User: I have a nanobody designed against a PQQ-dependent glucose dehydrogenase, or possibly one domain of it.

Target: MLKYLPIAALSLFAAALTAAPASAQDAAAGAKLYASNCSACHGPDRAGMPGTFPALTDVNKRLDPKQIKEKIQKGGGLMPPFGQLSQKDVEDIAAFLKQ

Starting nanobody: QVQLAETGGGLVQPGGARTLSCAASESIASARMSGWYRQAPGKPRELVAEITRDGKIKYGDSLKGRFTISRDNAANTVNLQMNNLAPEDTALYYCNALYYRGGKPRLYWGQGTQVTVSS

Modelled complex:
């Protein structure tokens, strides 16, 4: 009569590549997108051009994230609609602007 | 690239008048907005006047009534008539223009022209 020995569990040390997960809201990516798409009018410091283009330093107190995304997508007045930006791009810009 | 060149600056006596002109290297009629800003030493840049593509005009809060903006599409210029100048009007005056390029706003600036009102 053969007796079955318990299977010894082999512990494999897997080197986990801990890639930082791509955030749906990435403020660092948003800063780069802001520099290339927004800063010409709103300024690299988000101070705007008083009288013509509003400051964005306090935009998170005036608009919620949904309203910020809608403003970017639809534009208004002198601000064009940014239809070439993906939903991810717009979310990243909104995350940057909340800082 | 759009280039903007300001002319008409210089030294002026108090109570005097000046016309600044901004020549554009591309059609100013196609700009979504064009206008004038100024910056005095140690002060932030401030709106003087702007005109939109459809002809709506806005002036800086303290400048209304003394300054007049116009756009001359045939000459391809945006012009600023300044009257009753005072020492507080001493500044570097910049022309700007906003164009849409490939769905992106492009804001262009001139190098500025100095207006100095003698004290």
């Amino acid at each position: 009569m053969l007796k079955y020995l318990p299977i010894a569990a082999l512990s494999l040390f897997a080197a986990a590549l801990t890639a930082a997960p791509a955030s749906a809201q990435d403020a660092a990516a948003g800063a780069k997108l802001y520099a290339s798409n927004c800063s010409a009018c709103h300024g690299p410091d988000r101070a705007g051009m008083p009288g013509t283009f509003p400051a964005l330093t306090d935009v998170n107190k005036r608009l919620d994230p949904k309203q910020i995304k809608e403003k970017i997508q639809k534009g208004g007045g002198l601000m064009p609609p940014f239809g070439q930006l993906s939903q991810k791009d717009v979310e990243d810009i909104a995350a940057f602007l909340k800082q | 690239q759009v280039q903007l060149a300001e002319t008409g600056g210089g030294l002026v006596q108090p109570g005097g008048a000046r016309t600044l002109s901004c020549a554009a290297s591309e059609s100013i009629a196609s700009a979504r907005m064009s206008g004038w800003y100024r910056q005095a030493p140690g002060k932030p840049r401030e709106l003087v006047a702007e005109i939109t593509r459809d002809g709506k005009i806005k002036y800086g809060d303290s400048l209304k009534g003394r300054f007049t903006i116009s756009r001359d599409n045939a000459a391809n210029t945006v012009n600023l008539q300044m009257n009753n100048l005072a020492p507080e009007d001493t500044a570097l005056y910049y022309c700007n223009a906003l164009y849409y390029r490939g769905g992106k706003p492009r804001l262009y600036w001139g190098q500025g022209t100095q207006v100095t009102v003698s004290s």

How does it sit?

Model: Structures and binding effects here are all computed, not measured. Numbering is sequential along each chain, not an antibody scheme.

The nanobody mainly covers two target loops. On the first, binder Tyr37, Leu47, Leu107 and Trp109 pack against the stretch from Met49 to Phe53, while binder Tyr37, Glu50 and Lys58 supply hydrogen bonds. Binder Met33 and Leu98 bridge to the second loop, each touching target Phe53 and Leu78. In CDR3, Tyr100 meets target Leu78 and Pro80, and Pro105 rests on Pro80, Phe82 and the helix residue Cys41.

User: How would Arg32Lys, Pro105Leu and Arg106Asn together change the interaction?

Model: They are predicted to weaken it greatly, leaving no reliable placement. Binder Arg32, in CDR1, only grazes target Leu78, and Arg106 has no steady partner. Losing the rigid Pro105 ring against target Cys41, Pro80 and Phe82 is the likeliest cause, though the swaps aren't separated. The start remains the running best.

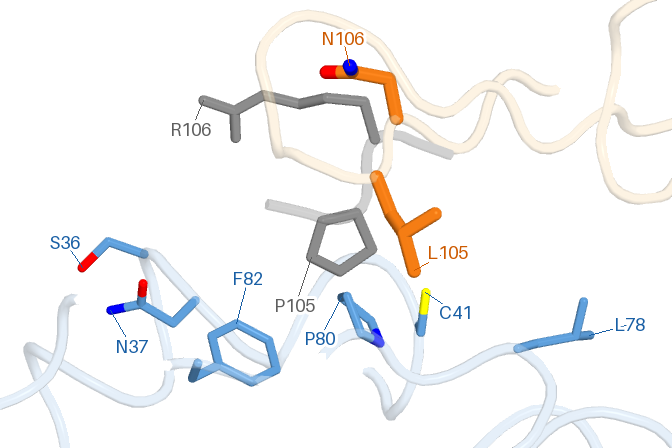
Pro105Leu and Arg106Asn near target Cys41, Pro80 and Phe82, with old side chains gray, new ones orange and target residues blue. Only one of the repeated predictions is pictured each time, with dashes for its possible hydrogen bonds; some don't hold up in repeat predictions, and the text doesn't count them.

User: Tell me what Gly103Arg does to affinity.

Model: It leaves predicted affinity about unchanged. This CDR3 glycine skims target Pro80, Pro81 and Gln84. Arginine packs against Gln84, but that contact at the rim apparently adds little, and the swap isn't kept.

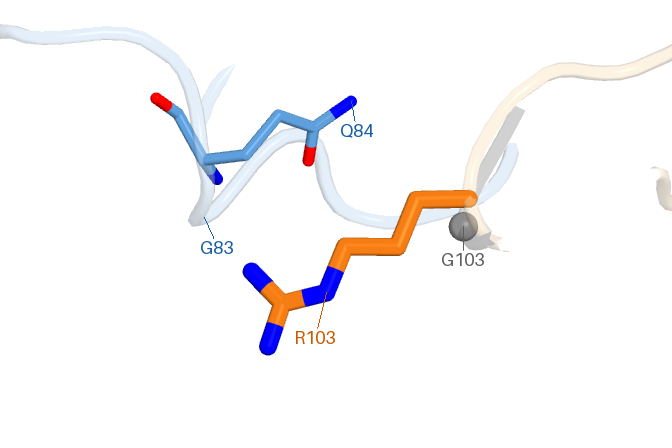
Gly103Arg beside target Gly83 and Gln84.

User: Does Leu98Tyr with Leu107Tyr leave binding better or worse than the running best?

Model: Far worse, in the prediction. Both CDR3 leucines lie against target Phe53, with Leu98 also reaching Leu78 and Leu107 reaching Met49. With tyrosines, the model can't settle on a pose. Two bulky rings with polar tips may crowd this greasy patch.

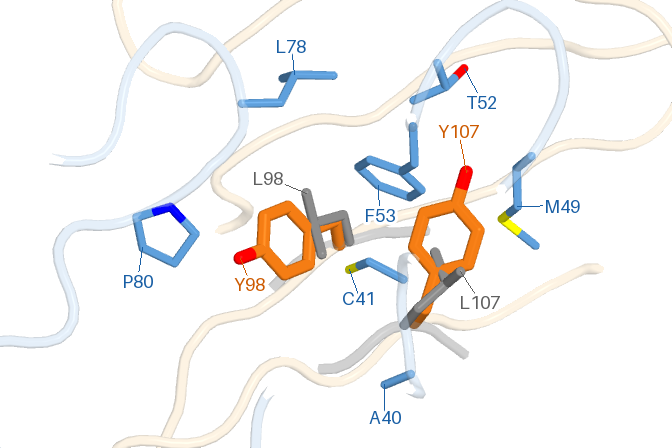
Leu98Tyr and Leu107Tyr near target Met49, Phe53 and Leu78.

User: Would you expect Tyr100Met to loosen the hold?

Model: No, it is predicted to tighten it, and this design becomes the running best. Methionine keeps the tyrosine's packing on target Pro80 but gives up its hydrogen bond to the Leu78 backbone. Binder Arg32 now bonds to the backbone of target Gly77 and Leu78 and packs on Pro80, while binder Leu98 loses touch with Leu78. The gain may come from the flexible methionine letting Arg32 in.

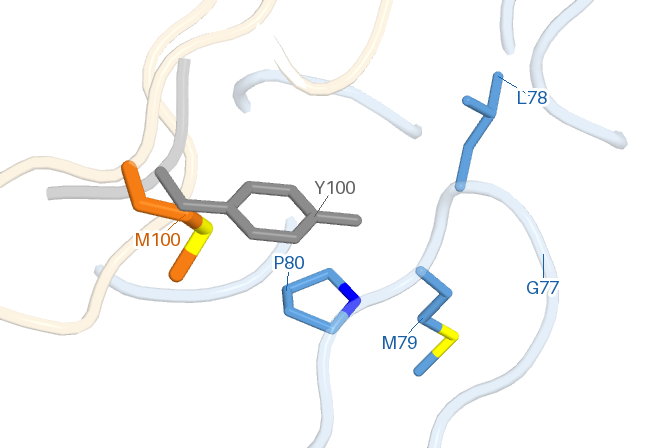
Tyr100Met beside target Gly77, Leu78, Met79 and Pro80.

User: Say whether Tyr99Phe hurts or helps binding.

Model: Neither, by the prediction. This CDR3 position makes no lasting target contact with either ring, so removing the hydroxyl has little to disturb. Tyr99 stays.

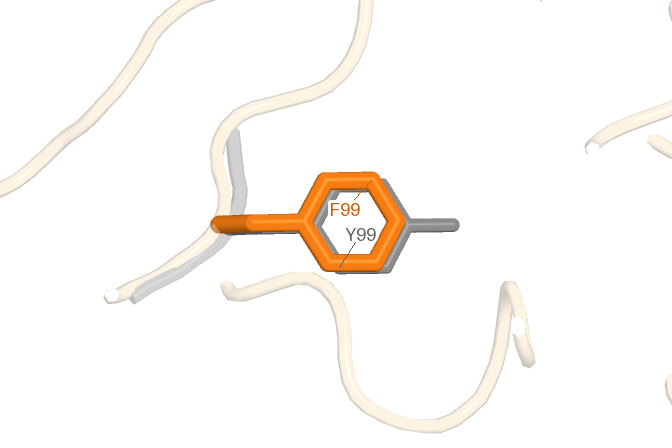
Tyr99Phe, with no target residue close enough to draw.

User: Do Arg32Glu and Thr52Asn make this a better binder?

Model: No, a much worse one is predicted, with no dependable pose. Binder Thr52, in CDR2, only brushes target Leu78, whereas Arg32 bonds to the Gly77 and Leu78 backbone. Glutamate cannot donate hydrogen bonds to backbone carbonyls as arginine can, which could explain the loss, although the asparagine may contribute.

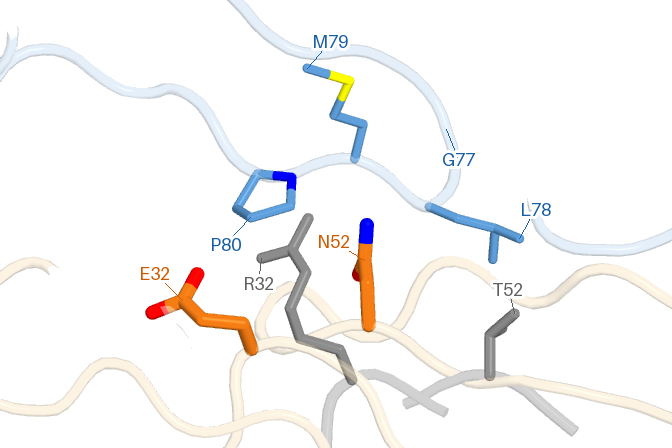
Arg32Glu and Thr52Asn near target Gly77, Leu78 and Pro80.

User: How would Arg32Ser with Glu50Asp change the interaction?

Model: The pair is expected to weaken it sharply, and the placement becomes uncertain. Both swaps shorten a side chain that bonds to the target. Serine probably can't reach target Gly77 and Leu78, and aspartate may fall short of target Thr52, which CDR2's Glu50 bonds to and packs against. Either could be responsible.

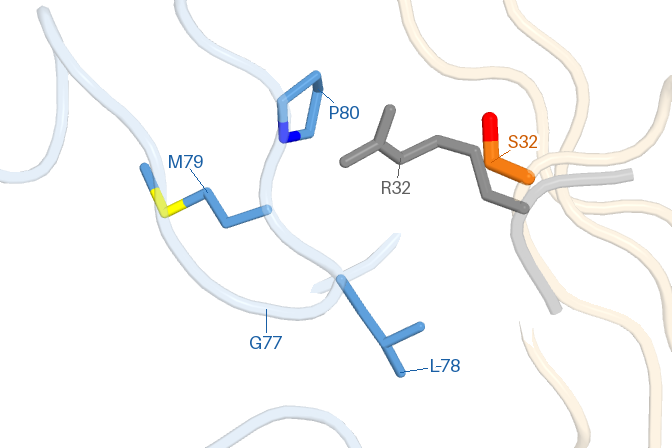
Arg32Ser beside target Gly77, Leu78, Met79 and Pro80.

User: What do Leu98Ile, Gly103Ser and Leu107Ile do to affinity?

Model: They lower predicted affinity steeply, and no convincing complex forms. Isoleucine is as greasy as leucine but branches nearer the backbone, which may spoil the fit around target Phe53 and Met49. Serine could also disturb the backbone hydrogen bond that binder Gly103 makes to target Gln84 in the running best.

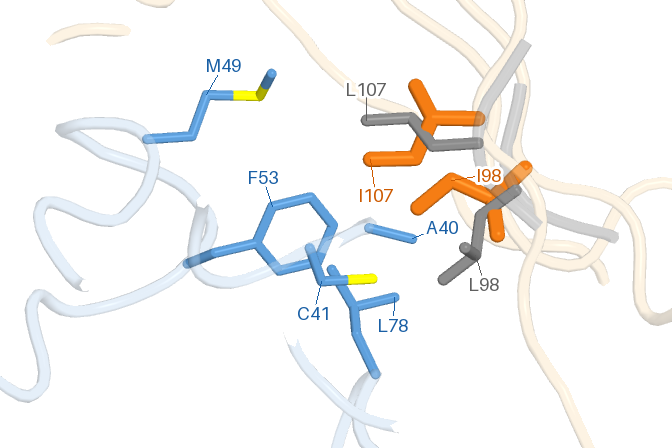
Leu98Ile and Leu107Ile near target Met49, Phe53 and Leu78.

User: Tell me whether Leu98Phe binds better or worse than the running best.

Model: Worse, as modelled. Leucine here touches only target Phe53, while phenylalanine also reaches Cys41, Leu78 and Pro80. However, binder Pro105 loses target Pro80 and picks up Asn37. The ring seems to displace its neighbour, so wider contact need not mean a better fit.

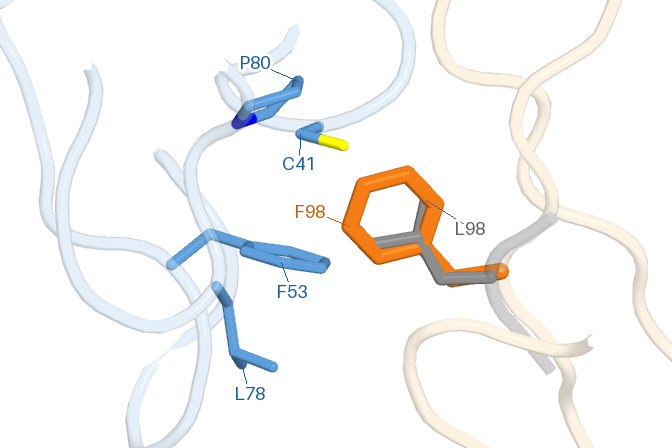
Leu98Phe among target Cys41, Phe53, Leu78 and Pro80.

User: Would you expect Leu107Val to loosen the hold?

Model: No, the predicted hold is about the same. The smaller valine lets go of target Met49 but stays on Phe53, which suggests this position's Met49 contact is dispensable. With nothing gained, Leu107 stays.

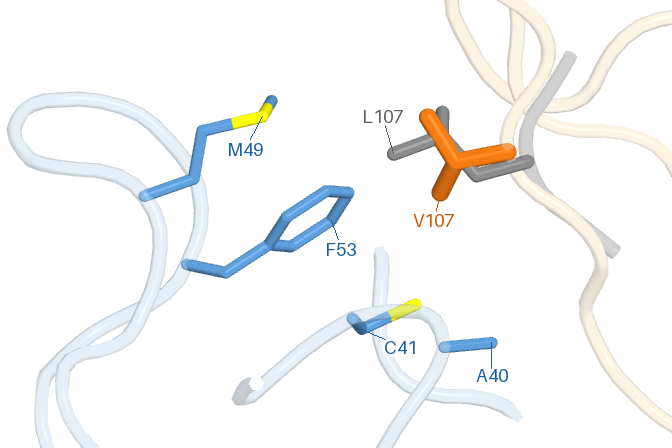
Leu107Val near target Met49 and Phe53.

User: Do Arg32Lys and Pro105Arg hurt or help binding?

Model: They hurt badly in the prediction, which finds no trustworthy pose. Lysine keeps Arg32's charge but lacks the broad group that bonds to target Gly77 and Leu78. Arginine puts a long, charged chain where proline fits against target Cys41, Pro80 and Phe82. Either change might upset the interface.

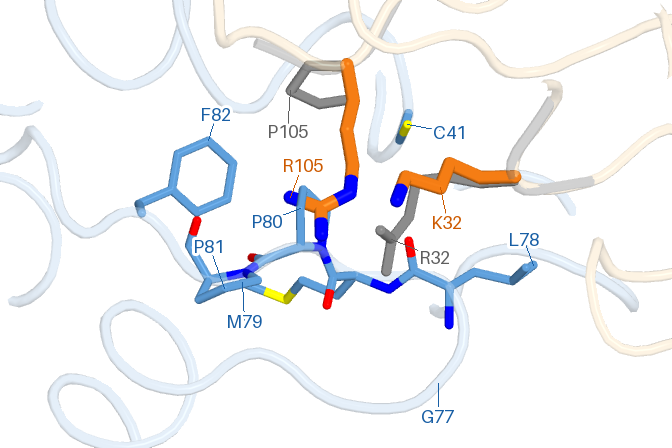
Arg32Lys and Pro105Arg laid onto the earlier design's pose, near target Cys41, Gly77, Leu78, Pro80 and Phe82.

User: Does Leu98His make this a better binder?

Model: No, it is predicted to be far worse, and this swap alone costs the model its confidence in the pose. A polar ring replaces the leucine lying against target Phe53. Together with the phenylalanine result, this suggests the spot takes rings poorly, especially polar ones.

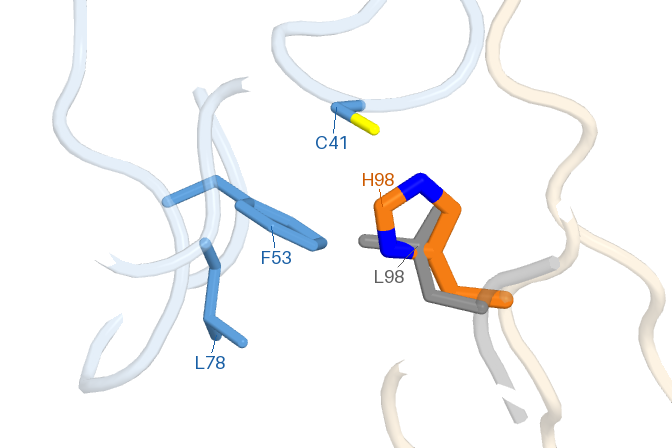
Leu98His near target Cys41, Phe53 and Leu78.

User: How would Arg32Ser, Leu98Glu and Met100Phe change the interaction?

Model: They would greatly weaken the modelled interaction, leaving no clear pose. Serine removes the arginine that bonds to target Gly77 and Leu78, and glutamate brings a charge against target Phe53. Both are plausible causes, so this says little about phenylalanine replacing the methionine on target Pro80.

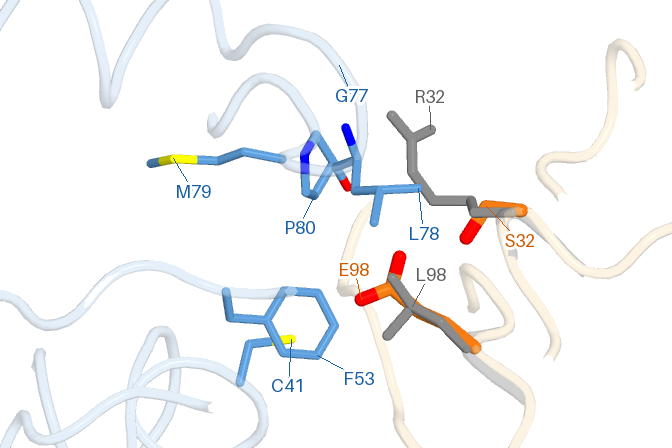
Arg32Ser and Leu98Glu laid onto the earlier design's pose, near target Phe53, Gly77, Leu78 and Pro80.

User: Tell me what Glu50Gln with Thr52His does to affinity.

Model: It raises predicted affinity, and both swaps join Met100 in the running best. Glutamine keeps the hydrogen bond to target Thr52 without a charge, though it loses the packing there. Histidine at binder position 52 packs against target Leu78, which threonine hardly reached. Better coverage of Leu78 or the neutral side chain could explain the gain.

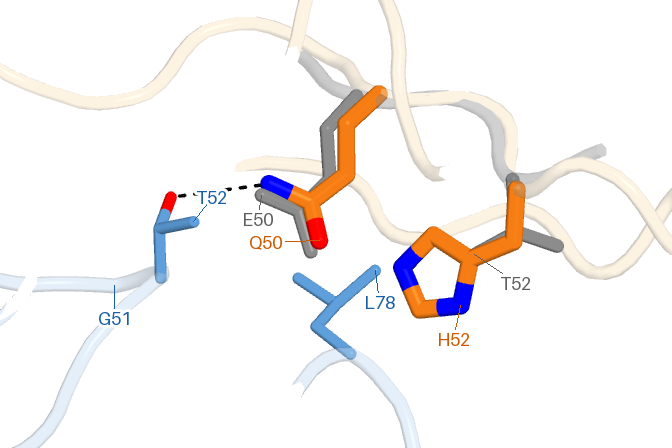
Glu50Gln and Thr52His near target Gly51, Thr52 and Leu78.

User: Do Asn96Met, Met100Trp and Arg101Glu leave binding better or worse than the running best?

Model: Better, as predicted, and all three CDR3 swaps are carried forward. Where Met100 touches only target Pro80, tryptophan spreads across Leu78, Met79, Pro80 and Pro81 and hydrogen-bonds to the Leu78 backbone. Binder Leu98 regains Leu78, while Arg32 loses its bonds and packing on that loop. Position 96 goes from grazing target Met49 to grazing Met49 and Thr52, and position 101 has no steady contact either way. The tryptophan looks like the main contributor, but no design isolates it.

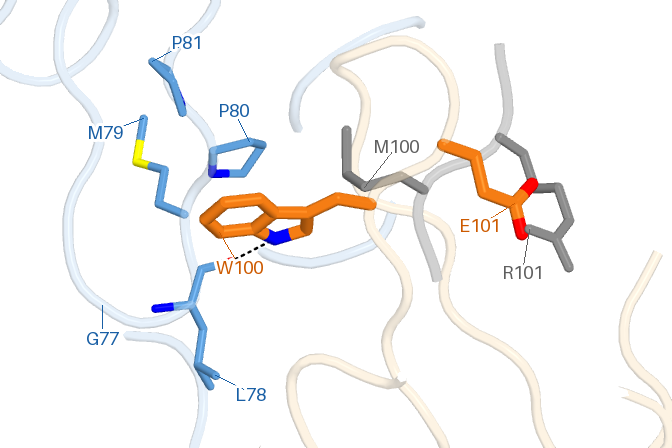
Met100Trp and Arg101Glu near target Leu78, Met79, Pro80 and Pro81.

User: Would you expect Arg32Gly, Gly102Tyr and Gly103Tyr to loosen the hold?

Model: Yes, the predicted hold loosens, so they aren't kept. Binder positions 32 and 102 only skim target Leu78 and Gln84, respectively, before and after. Tyr103 packs on target Gln84, but binder Trp100 loses target Pro81. Replacing two flexible glycines may reshape the CDR3 tip, though the contacts don't settle the cause.

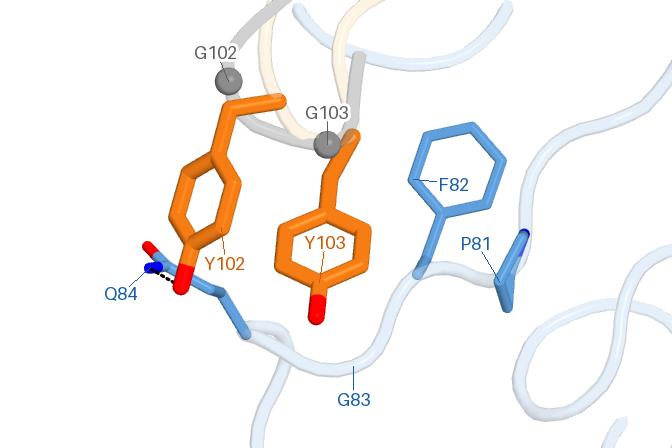
Gly102Tyr and Gly103Tyr near target Pro81, Phe82 and Gln84.

User: Which design comes out best overall?

Model: The one that differs from the start by Glu50Gln, Thr52His, Asn96Met, Tyr100Trp and Arg101Glu. It is predicted to bind far better than the start, with a confidently modelled interface.

Its sequence: QVQLAETGGGLVQPGGARTLSCAASESIASARMSGWYRQAPGKPRELVAQIHRDGKIKYGDSLKGRFTISRDNAANTVNLQMNNLAPEDTALYYCMALYWEGGKPRLYWGQGTQVTVSS

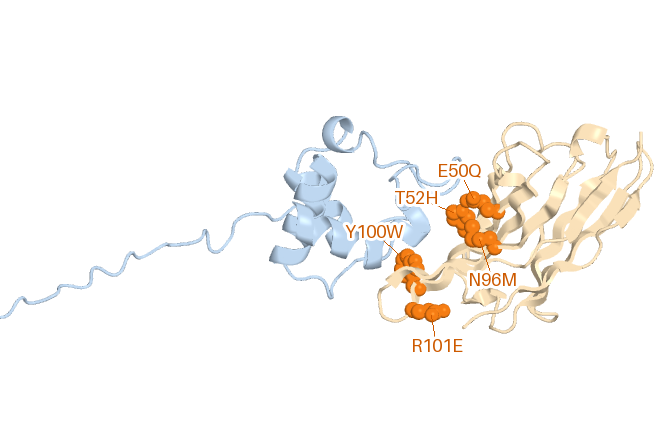
The whole final complex, with the target pale blue, the binder pale orange and side chains that differ from the start as orange spheres.

User: What does this target want from a binder?

Model: The predictions favor nonpolar coverage of two loops, backed by a few hydrogen bonds. On the target loop from Leu78 to Phe82, that means tryptophan at binder position 100, Met33 and His52 against Leu78, and the compact Pro105 against Pro80, Phe82 and nearby Cys41. Target Phe53 suits modest aliphatic side chains: leucine at binder position 98, and leucine or valine at 107. Binder Tyr37 and Gln50 bond to target Thr52 and Lys58 to the Gly51 backbone, while Leu47 packs on Gly51 and Tyr37 and Trp109 cover Met49. Of these, only position 50 is varied.

The clearest thing to avoid is a ring or polar group at binder position 98. Every design replacing Arg32 or Pro105 also fares worse, though always alongside other swaps, and Arg32 hardly touches the target in the best design. Extra packing on target Gln84 brings no predicted benefit.